Fitting a helical minibinder to a Rhizobium DUF4376 protein

A protein surface that mixes oily side chains with polar and charged ones poses a chemical problem: a binder must cover the first kind without leaving the others buried and unpaired. The target here, a DUF4376 domain-containing protein from Rhizobium, presented such a surface across its helices and adjoining loops.

Target sequence: MLFKVTADLTLERLQAQAYIDKQTGDARGLFLTLAPGQAAVYAQKRREAQLIVADRQQGANVPEGETPHITVEATENGVSRFEKAVEILTRDQHWKVGSQMIEALRRSAKAALAAAKTASEIRAACEIDWQAVRAYAHF

Starting sequence of the 80-residue binder: SEEAKKNLEALTQSLADFTSKLIELIADFNPEVAEEYQEKLDAIMAEDSEDRGTIIGKLMKEAPQALKKLIRADREAKKQ

The predicted pose of the binder on its target:
Amino acid sequence: MLFKVTADLTLERLQAQAYIDKQTGDARGLFLTLAPGQAAVYAQKRREAQLIVADRQQGANVPEGETPHITVEATENGVSRFEKAVEILTRDQHWKVGSQMIEALRRSAKAALAAAKTASEIRAACEIDWQAVRAYAHF
Amino acid sequence: SEEAKKNLEALTQSLADFTSKLIELIADFNPEVAEEYQEKLDAIMAEDSEDRGTIIGKLMKEAPQALKKLIRADREAKKQ
Repeated sequence: MLFKVTADLTLERLQAQAYIDKQTGDARGLFLTLAPGQAAVYAQKRREAQLIVADRQQGANVPEGETPHITVEATENGVSRFEKAVEILTRDQHWKVGSQMIEALRRSAKAALAAAKTASEIRAACEIDWQAVRAYAHF
Repeated sequence: SEEAKKNLEALTQSLADFTSKLIELIADFNPEVAEEYQEKLDAIMAEDSEDRGTIIGKLMKEAPQALKKLIRADREAKKQ
């Protein structure tokens, strides 16, 4: 049994895994760019926006102290908290859908890689069609 | 693939659900504009097209802009 053939496929699988991950990260970058620590701030803005939109009087019954991030941003941008909340929820929904599209493609590619038995099949697993994701990202 | 089609249908429904929520918000300001958007959404969902998600995505971008205009108009009317 020749170890050289096994080592070539092992390295190629590792490189394919890394390439799928790189493509996935590039695709996610079409929707949002998060600095370290900003994920928690983004989640808090989403929760504040949900409170404001759930109020039947456009957030008038939601104390400004319960929406500190949106209150600051709305003031800085010269818009109402309600306008800012709608913007945040629309962007969040856009990201949720885009993220699900990307994850489905990532999982399909990784499944194809796991099933691949030849170098040609390994390369084919990395050929991911991102066209629908790119088209959706521009909305 | 079959899984990819099921995922697309679920994403399309998620977009439609969110667009319906925006339409409800629009209705609080102008029911006629909300009805126009609801008719567009209903027409899109009635067609069995792979492009539904893309078309609804465009509507999801347009409806918040309409709502923004209605919010601003309502605030201006209330100052008087």

All complex structures were predicted, and each effect on binding was computed from them rather than measured. The binder met the target with helices 1 and 3. Each design carried substitutions in the binder and was compared with the baseline, the best design up to that point.

The first design made p.Phe29Tyr in helix 1, where phenylalanine rested against target Gln58 and Phe82. Predicted affinity was lower, and no reliable complex emerged. The added hydroxyl may have been hard to accommodate.

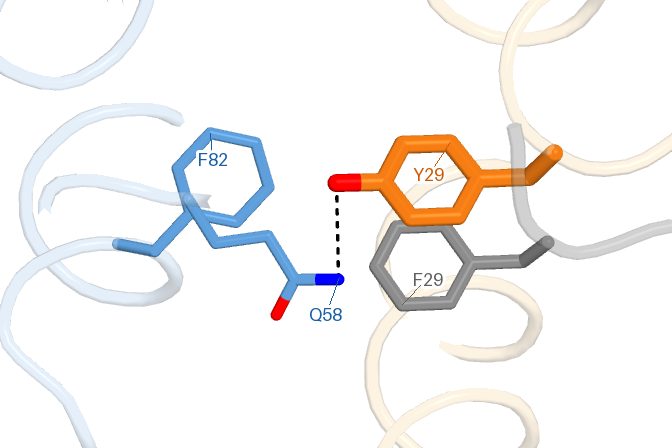
Binder p.Phe29Tyr beside target Gln58 and Phe82, with the old side chain gray, the new one orange and target residues blue. Here and below, any dashes link polar atoms that lie close in one sampled model; the description keeps to bonds found in a majority of the models.

In helix 3, p.Ile71Lys replaced a side chain touching target Phe82 and Glu83. This design was far less likely to bind, by the model, and its placement was uncertain. A long, charged side chain probably fitted poorly against the target's aromatic ring, despite the nearby acid.

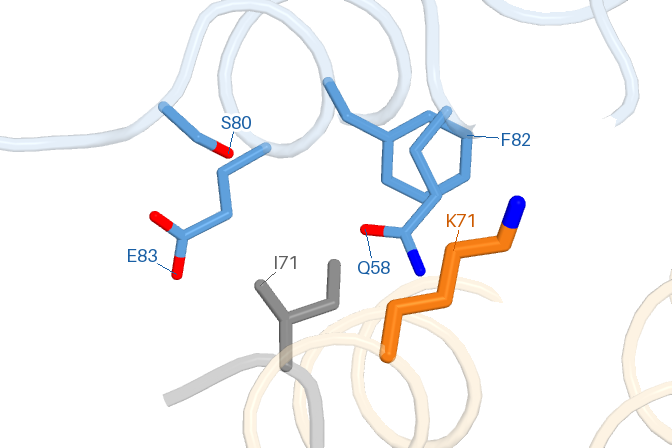
Binder p.Ile71Lys with target Gln58, Ser80, Phe82 and Glu83.

The substitution p.Phe18Met removed a helix 1 ring that lay across target Leu89, Thr90 and Gln93. It was predicted to diminish binding sharply. No dependable pose was found, but flexible methionine plausibly lacked the broad face needed to cover this patch.

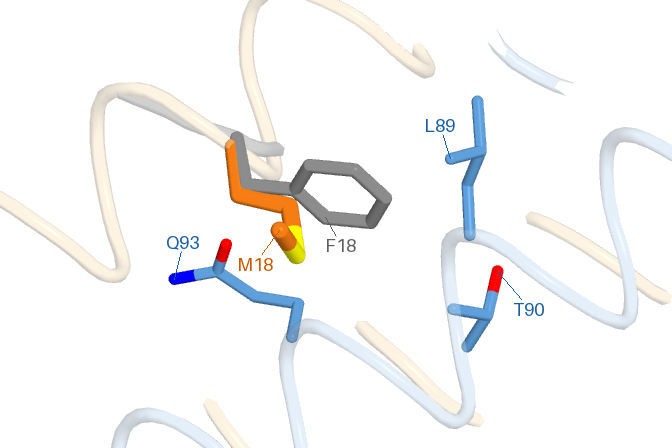
Binder p.Phe18Met, laid onto the earlier pose, with target Leu89, Thr90 and Gln93.

One turn along, p.Leu22Lys changed a leucine that only grazed target Val86 and Thr90. The predicted effect was strongly negative, with no convincing complex. Such light contacts did not explain the loss, although burying a charge could have been costly.

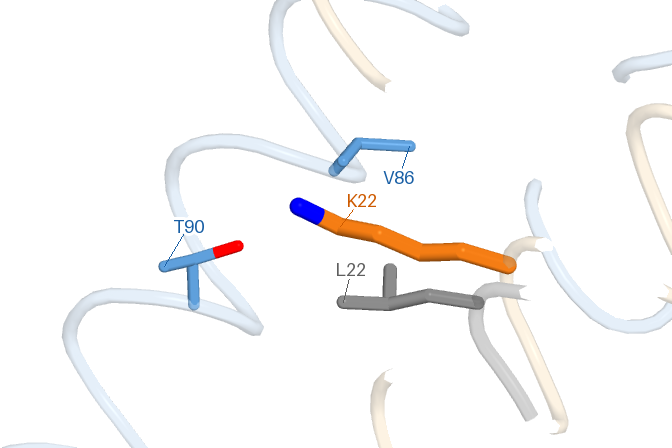
Binder p.Leu22Lys with target Val86 and Thr90.

Next, p.Asp28Lys reversed the charge of a helix 1 residue that formed a salt bridge with target Arg56. Predicted affinity was much lower, and the binder could not be placed reliably. An attraction had presumably become a repulsion.

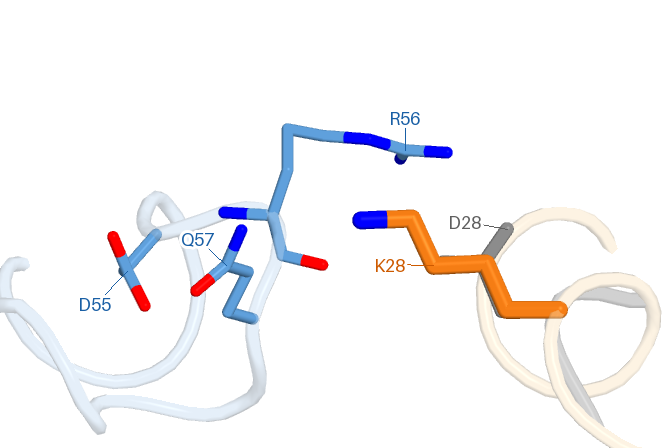
Binder p.Asp28Lys, laid onto the earlier pose, with target Asp55, Arg56 and Gln57.

With the starting sequence still the baseline, p.Thr54Ile altered a helix 3 contact with target Phe139. It was predicted to boost binding greatly and was carried forward. Isoleucine kept that contact, probably suiting the ring better because it offered hydrocarbon in place of a hydroxyl. Elsewhere, binder Met60 reached target Thr90, binder Pro64 reached target Val86, and binder Arg75 formed a salt bridge with target Glu83.

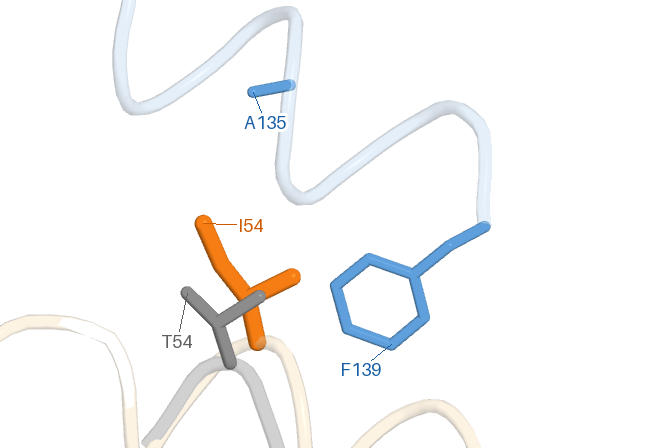
Binder p.Thr54Ile with target Ala135 and Phe139.

Also in helix 3, p.Lys61Glu replaced a lysine that lay against target Phe139 and hydrogen-bonded to its backbone. By the model, binding became far less likely, and no trustworthy pose remained. Glutamate could not donate that bond, and its charge may have been repelled by the carboxylate ending the modelled target chain.

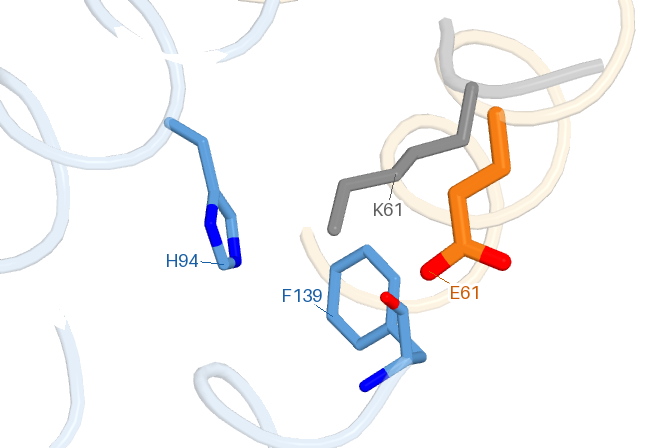
Binder p.Lys61Glu, laid onto the earlier pose, with target His94 and Phe139.

The following design introduced p.Pro64Tyr in helix 3, where proline touched target Val86 and Thr90. Predicted affinity was higher, and this became the baseline. Tyrosine retained both partners and added target Glu87 and Phe139, while binder Arg75 traded its salt bridge for contacts with target Gly78 and Val79. The larger ring likely covered more surface, and removing proline may also have steadied the helix.

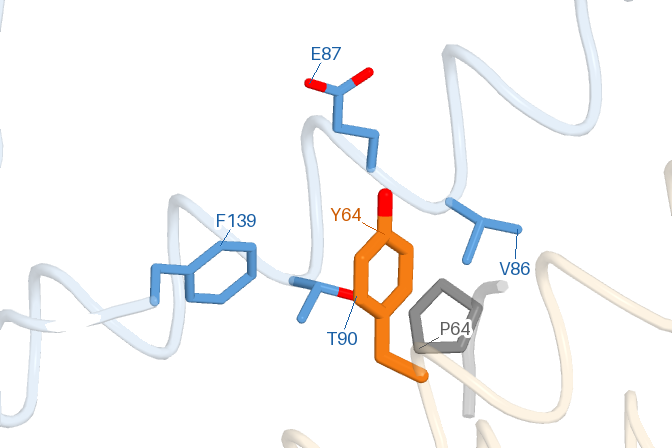
Binder p.Pro64Tyr with target Val86, Glu87, Thr90 and Phe139.

Two substitutions then came together, p.Phe18Asn and p.Arg75Asn. The phenylalanine had covered target Leu89, Thr90 and Gln93, while the helix 3 arginine had hydrogen-bonded to the backbone of target Gly78 and touched Val79 and Ser80 in the same loop. The predicted effect was negative, so the pair was dropped. Binder Asn18 hydrogen-bonded to target Gln93 but lost the other two partners, and binder Asn75 scarcely reached the target. Shortening either side chain could have been responsible.

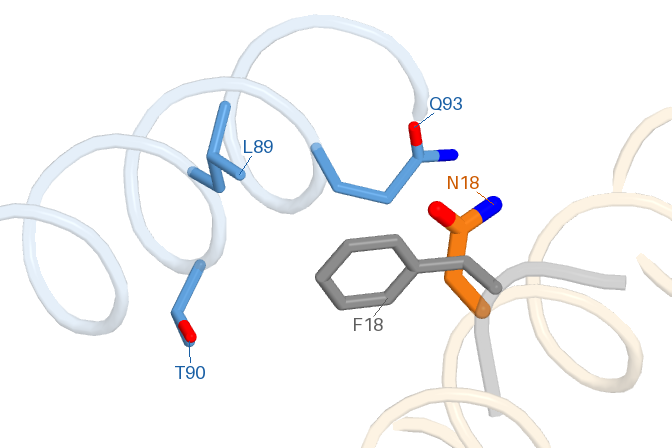
Binder p.Phe18Asn with target Leu89, Thr90 and Gln93.

In helix 1, p.Leu15Tyr enlarged a residue touching target Val97. Predicted affinity was essentially unchanged, and the baseline stood. Tyrosine added contacts with target Gln93 and Tyr136, including a hydrogen bond to the latter, but the cost of stripping water from these groups may have offset the gain.

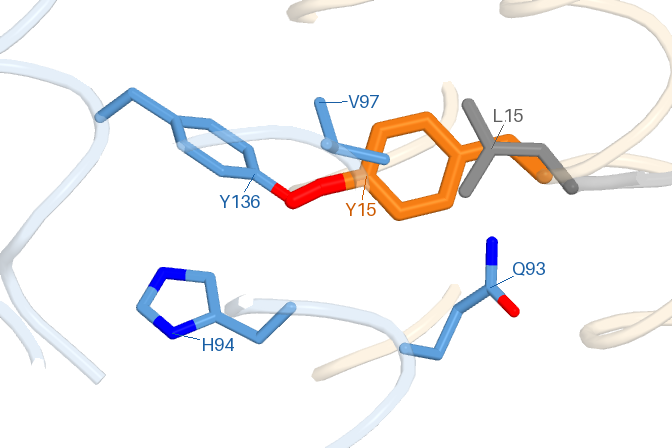
Binder p.Leu15Tyr with target Gln93, His94, Val97 and Tyr136.

With p.Phe18Trp, a larger ring replaced the one over target Leu89, Thr90 and Gln93. The design was about as likely to bind, by the model, and was not kept. Tryptophan also reached target Val53 and Val86 and hydrogen-bonded to target Thr90, but binder Leu25 and Phe29 lost their contacts. The gains apparently came at the expense of neighbours.

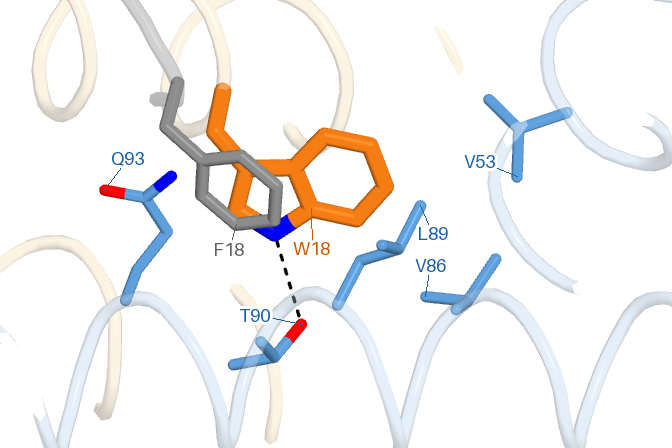
Binder p.Phe18Trp with target Val53, Val86, Leu89, Thr90 and Gln93.

Another design combined p.Leu22Val, at the light contact with target Val86 and Thr90, and p.Arg75Met, at the contact with target Gly78, Val79 and Ser80. The pair was predicted to diminish binding severely. Valine made no consistent contact, methionine only brushed target Ser80, and binder Tyr64 and Arg72 lost packing against target Phe139 and Glu83, respectively. A looser hold on the loop or poorer packing around the valine may have contributed, but the effects could not be separated.

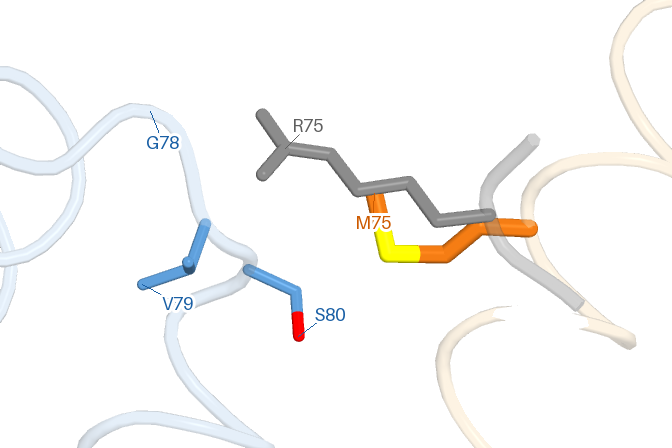
Binder p.Arg75Met with target Gly78, Val79 and Ser80.

Near the start of helix 1, p.Asn7Leu changed a residue with no regular target partner. The predicted effect was positive, and the substitution joined the baseline. Leucine met target Gln100 and Met101, while binder Ser1, Ala4 and Leu8 gained contacts with target Asp129, Leu105 and Met101, respectively. A nonpolar side chain probably helped this end of the helix settle onto the target.

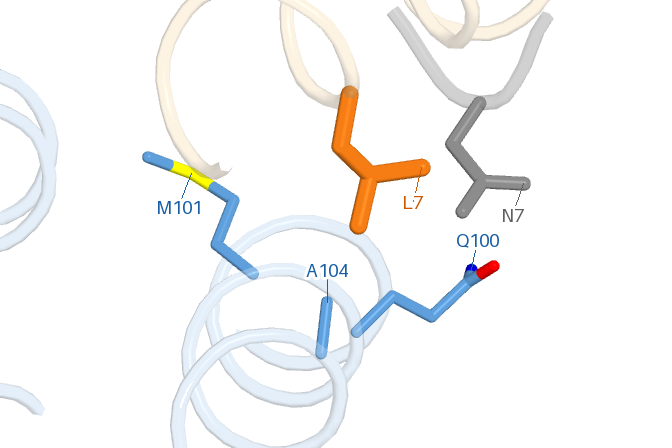
Binder p.Asn7Leu with target Gln100, Met101 and Ala104, the old binder laid onto the new pose.

The next design paired p.Leu15Asn with p.Gly53Leu. The original leucine touched target Val97 and Tyr136, whereas the glycine, in helix 3, had no stable contact. By the model, this design was more likely to bind, and both substitutions were retained. Binder Asn15 hydrogen-bonded to target Gln93 and Tyr136, and binder Leu53 covered target Val97 and Met101, although binder Ser1, Ala4 and Leu7 each lost a contact. The new leucine may have taken over nonpolar packing while asparagine satisfied polar groups, but neither was tested alone.

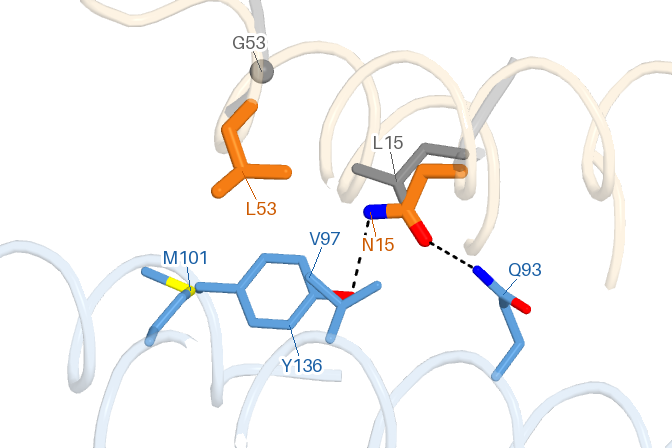
Binder p.Leu15Asn and p.Gly53Leu with target Gln93, Val97, Met101 and Tyr136.

The substitution p.Ile71Asn revisited the contact with target Phe82 and Glu83. Its predicted effect was neutral, so isoleucine stayed. Asparagine still touched target Phe82 and hydrogen-bonded to target Ser80, while binder Arg75 lost its backbone bond. A compact, uncharged residue seemed acceptable where lysine had not been, although the baseline had since changed.

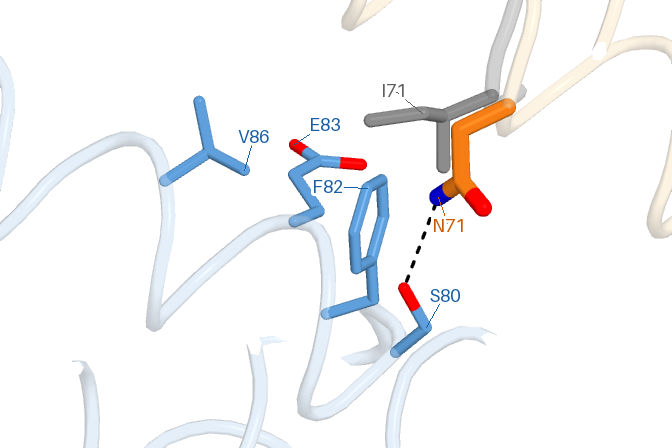
Binder p.Ile71Asn with target Ser80, Phe82, Glu83 and Val86.

Two lysines were then exchanged through p.Lys21Leu and p.Lys68Arg. The first, in helix 1, had no lasting partner, and the second, in helix 3, touched target Glu83. Predicted affinity held level, and neither was adopted. Leucine reached target Val53 and arginine preserved the existing contact, suggesting that the pair added little useful packing.

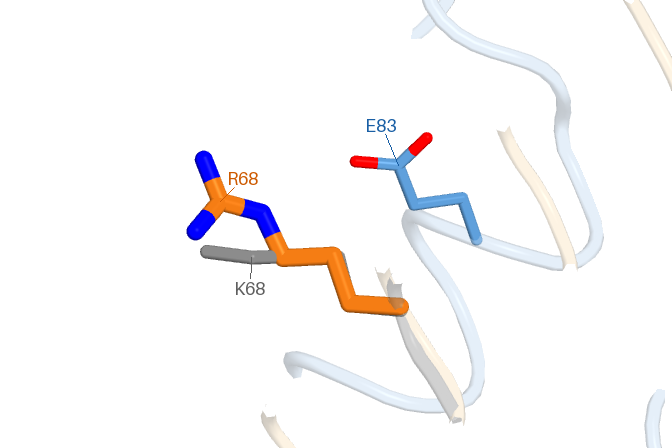
Binder p.Lys68Arg with target Glu83.

In helix 3, p.Lys61Phe replaced the lysine bonded to target Phe139, and p.Asp74Asn changed a residue that skimmed target Gln58. Together they were predicted to leave binding much as it was, and the baseline remained. Phenylalanine lay against target Thr90, His94 and Phe139, while asparagine had no steady partner. Aromatic packing may have compensated for the lost hydrogen bond, so a positive charge at binder position 61 appeared dispensable.

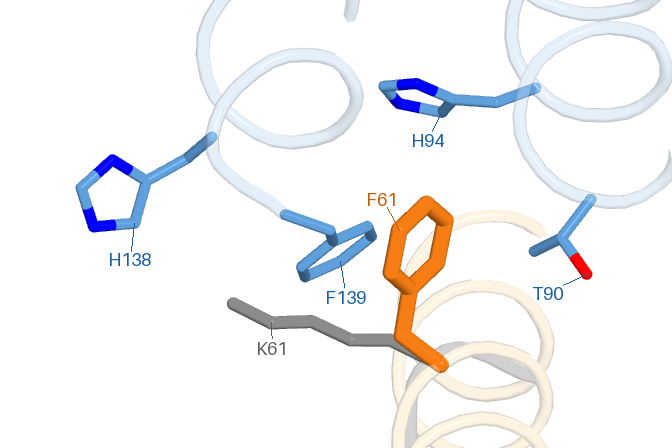
Binder p.Lys61Phe with target Thr90, His94, His138 and Phe139.

With p.Phe29Asn, a small amide replaced the ring against target Gln58 and Phe82. The model found binding about equally likely, and phenylalanine was kept. Asparagine only grazed target Gln58, suggesting that the ring contributed little in this baseline.

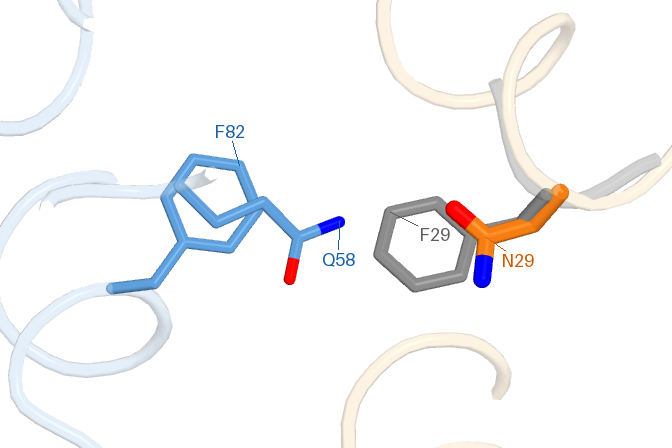
Binder p.Phe29Asn with target Gln58 and Phe82.

The same ring was replaced by p.Phe29Thr, alongside p.Arg75Trp at the contact with target Gly78, Val79 and Ser80. Predicted affinity hardly moved, and the pair was set aside. Threonine made no persistent contact, while tryptophan covered all three loop residues without the hydrogen bond. Its broad ring may have stood in for arginine.

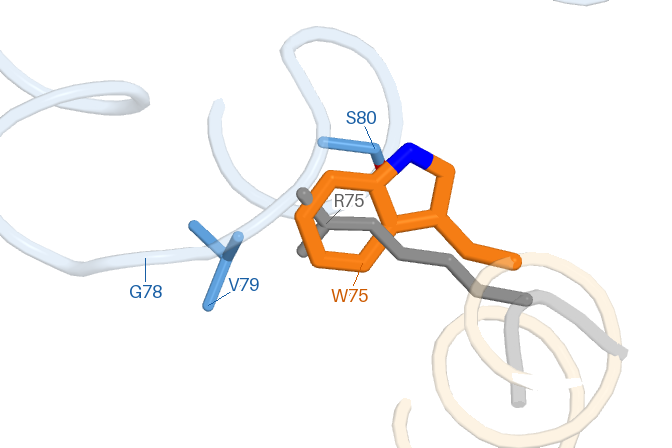
Binder p.Arg75Trp with target Gly78, Val79 and Ser80.

The best design overall carried p.Asn7Leu, p.Leu15Asn, p.Gly53Leu, p.Thr54Ile and p.Pro64Tyr, and its predicted affinity was far higher than that of the start.

Final sequence: SEEAKKLLEALTQSNADFTSKLIELIADFNPEVAEEYQEKLDAIMAEDSEDRLIIIGKLMKEAYQALKKLIRADREAKKQ

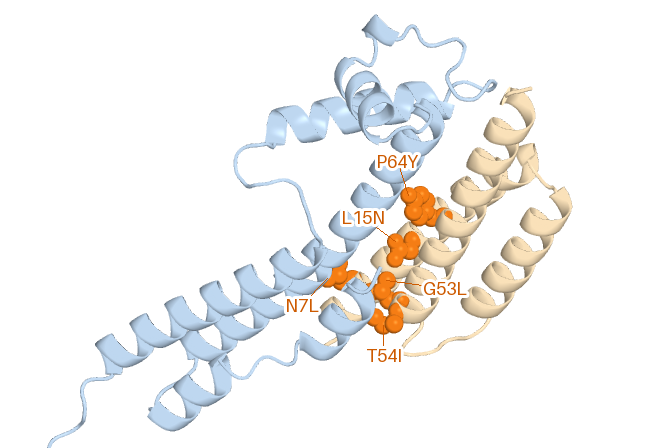
The whole final complex, with the target pale blue, the binder pale orange and side chains that differ from the start as orange spheres.

Against this target, the predictions favored nonpolar binder residues facing target Val97, Met101 and the end of the target chain. Isoleucine at binder position 54 gave the largest gain, leucine at 7 helped, and leucine at 53 helped in combination with a hydrogen-bonding asparagine at 15. Around target Thr90, they favored aromatic rings at binder positions 18 and 64. They also supported keeping binder Asp28 opposite target Arg56, leucine at binder position 22 and, less certainly, a large residue such as arginine or tryptophan at 75. Binder positions 29 and 71 tolerated small polar residues in the improved baseline. The predictions argued against lysine at binder positions 22, 28 and 71, glutamate at 61, tyrosine at 29 and loss of the ring at 18.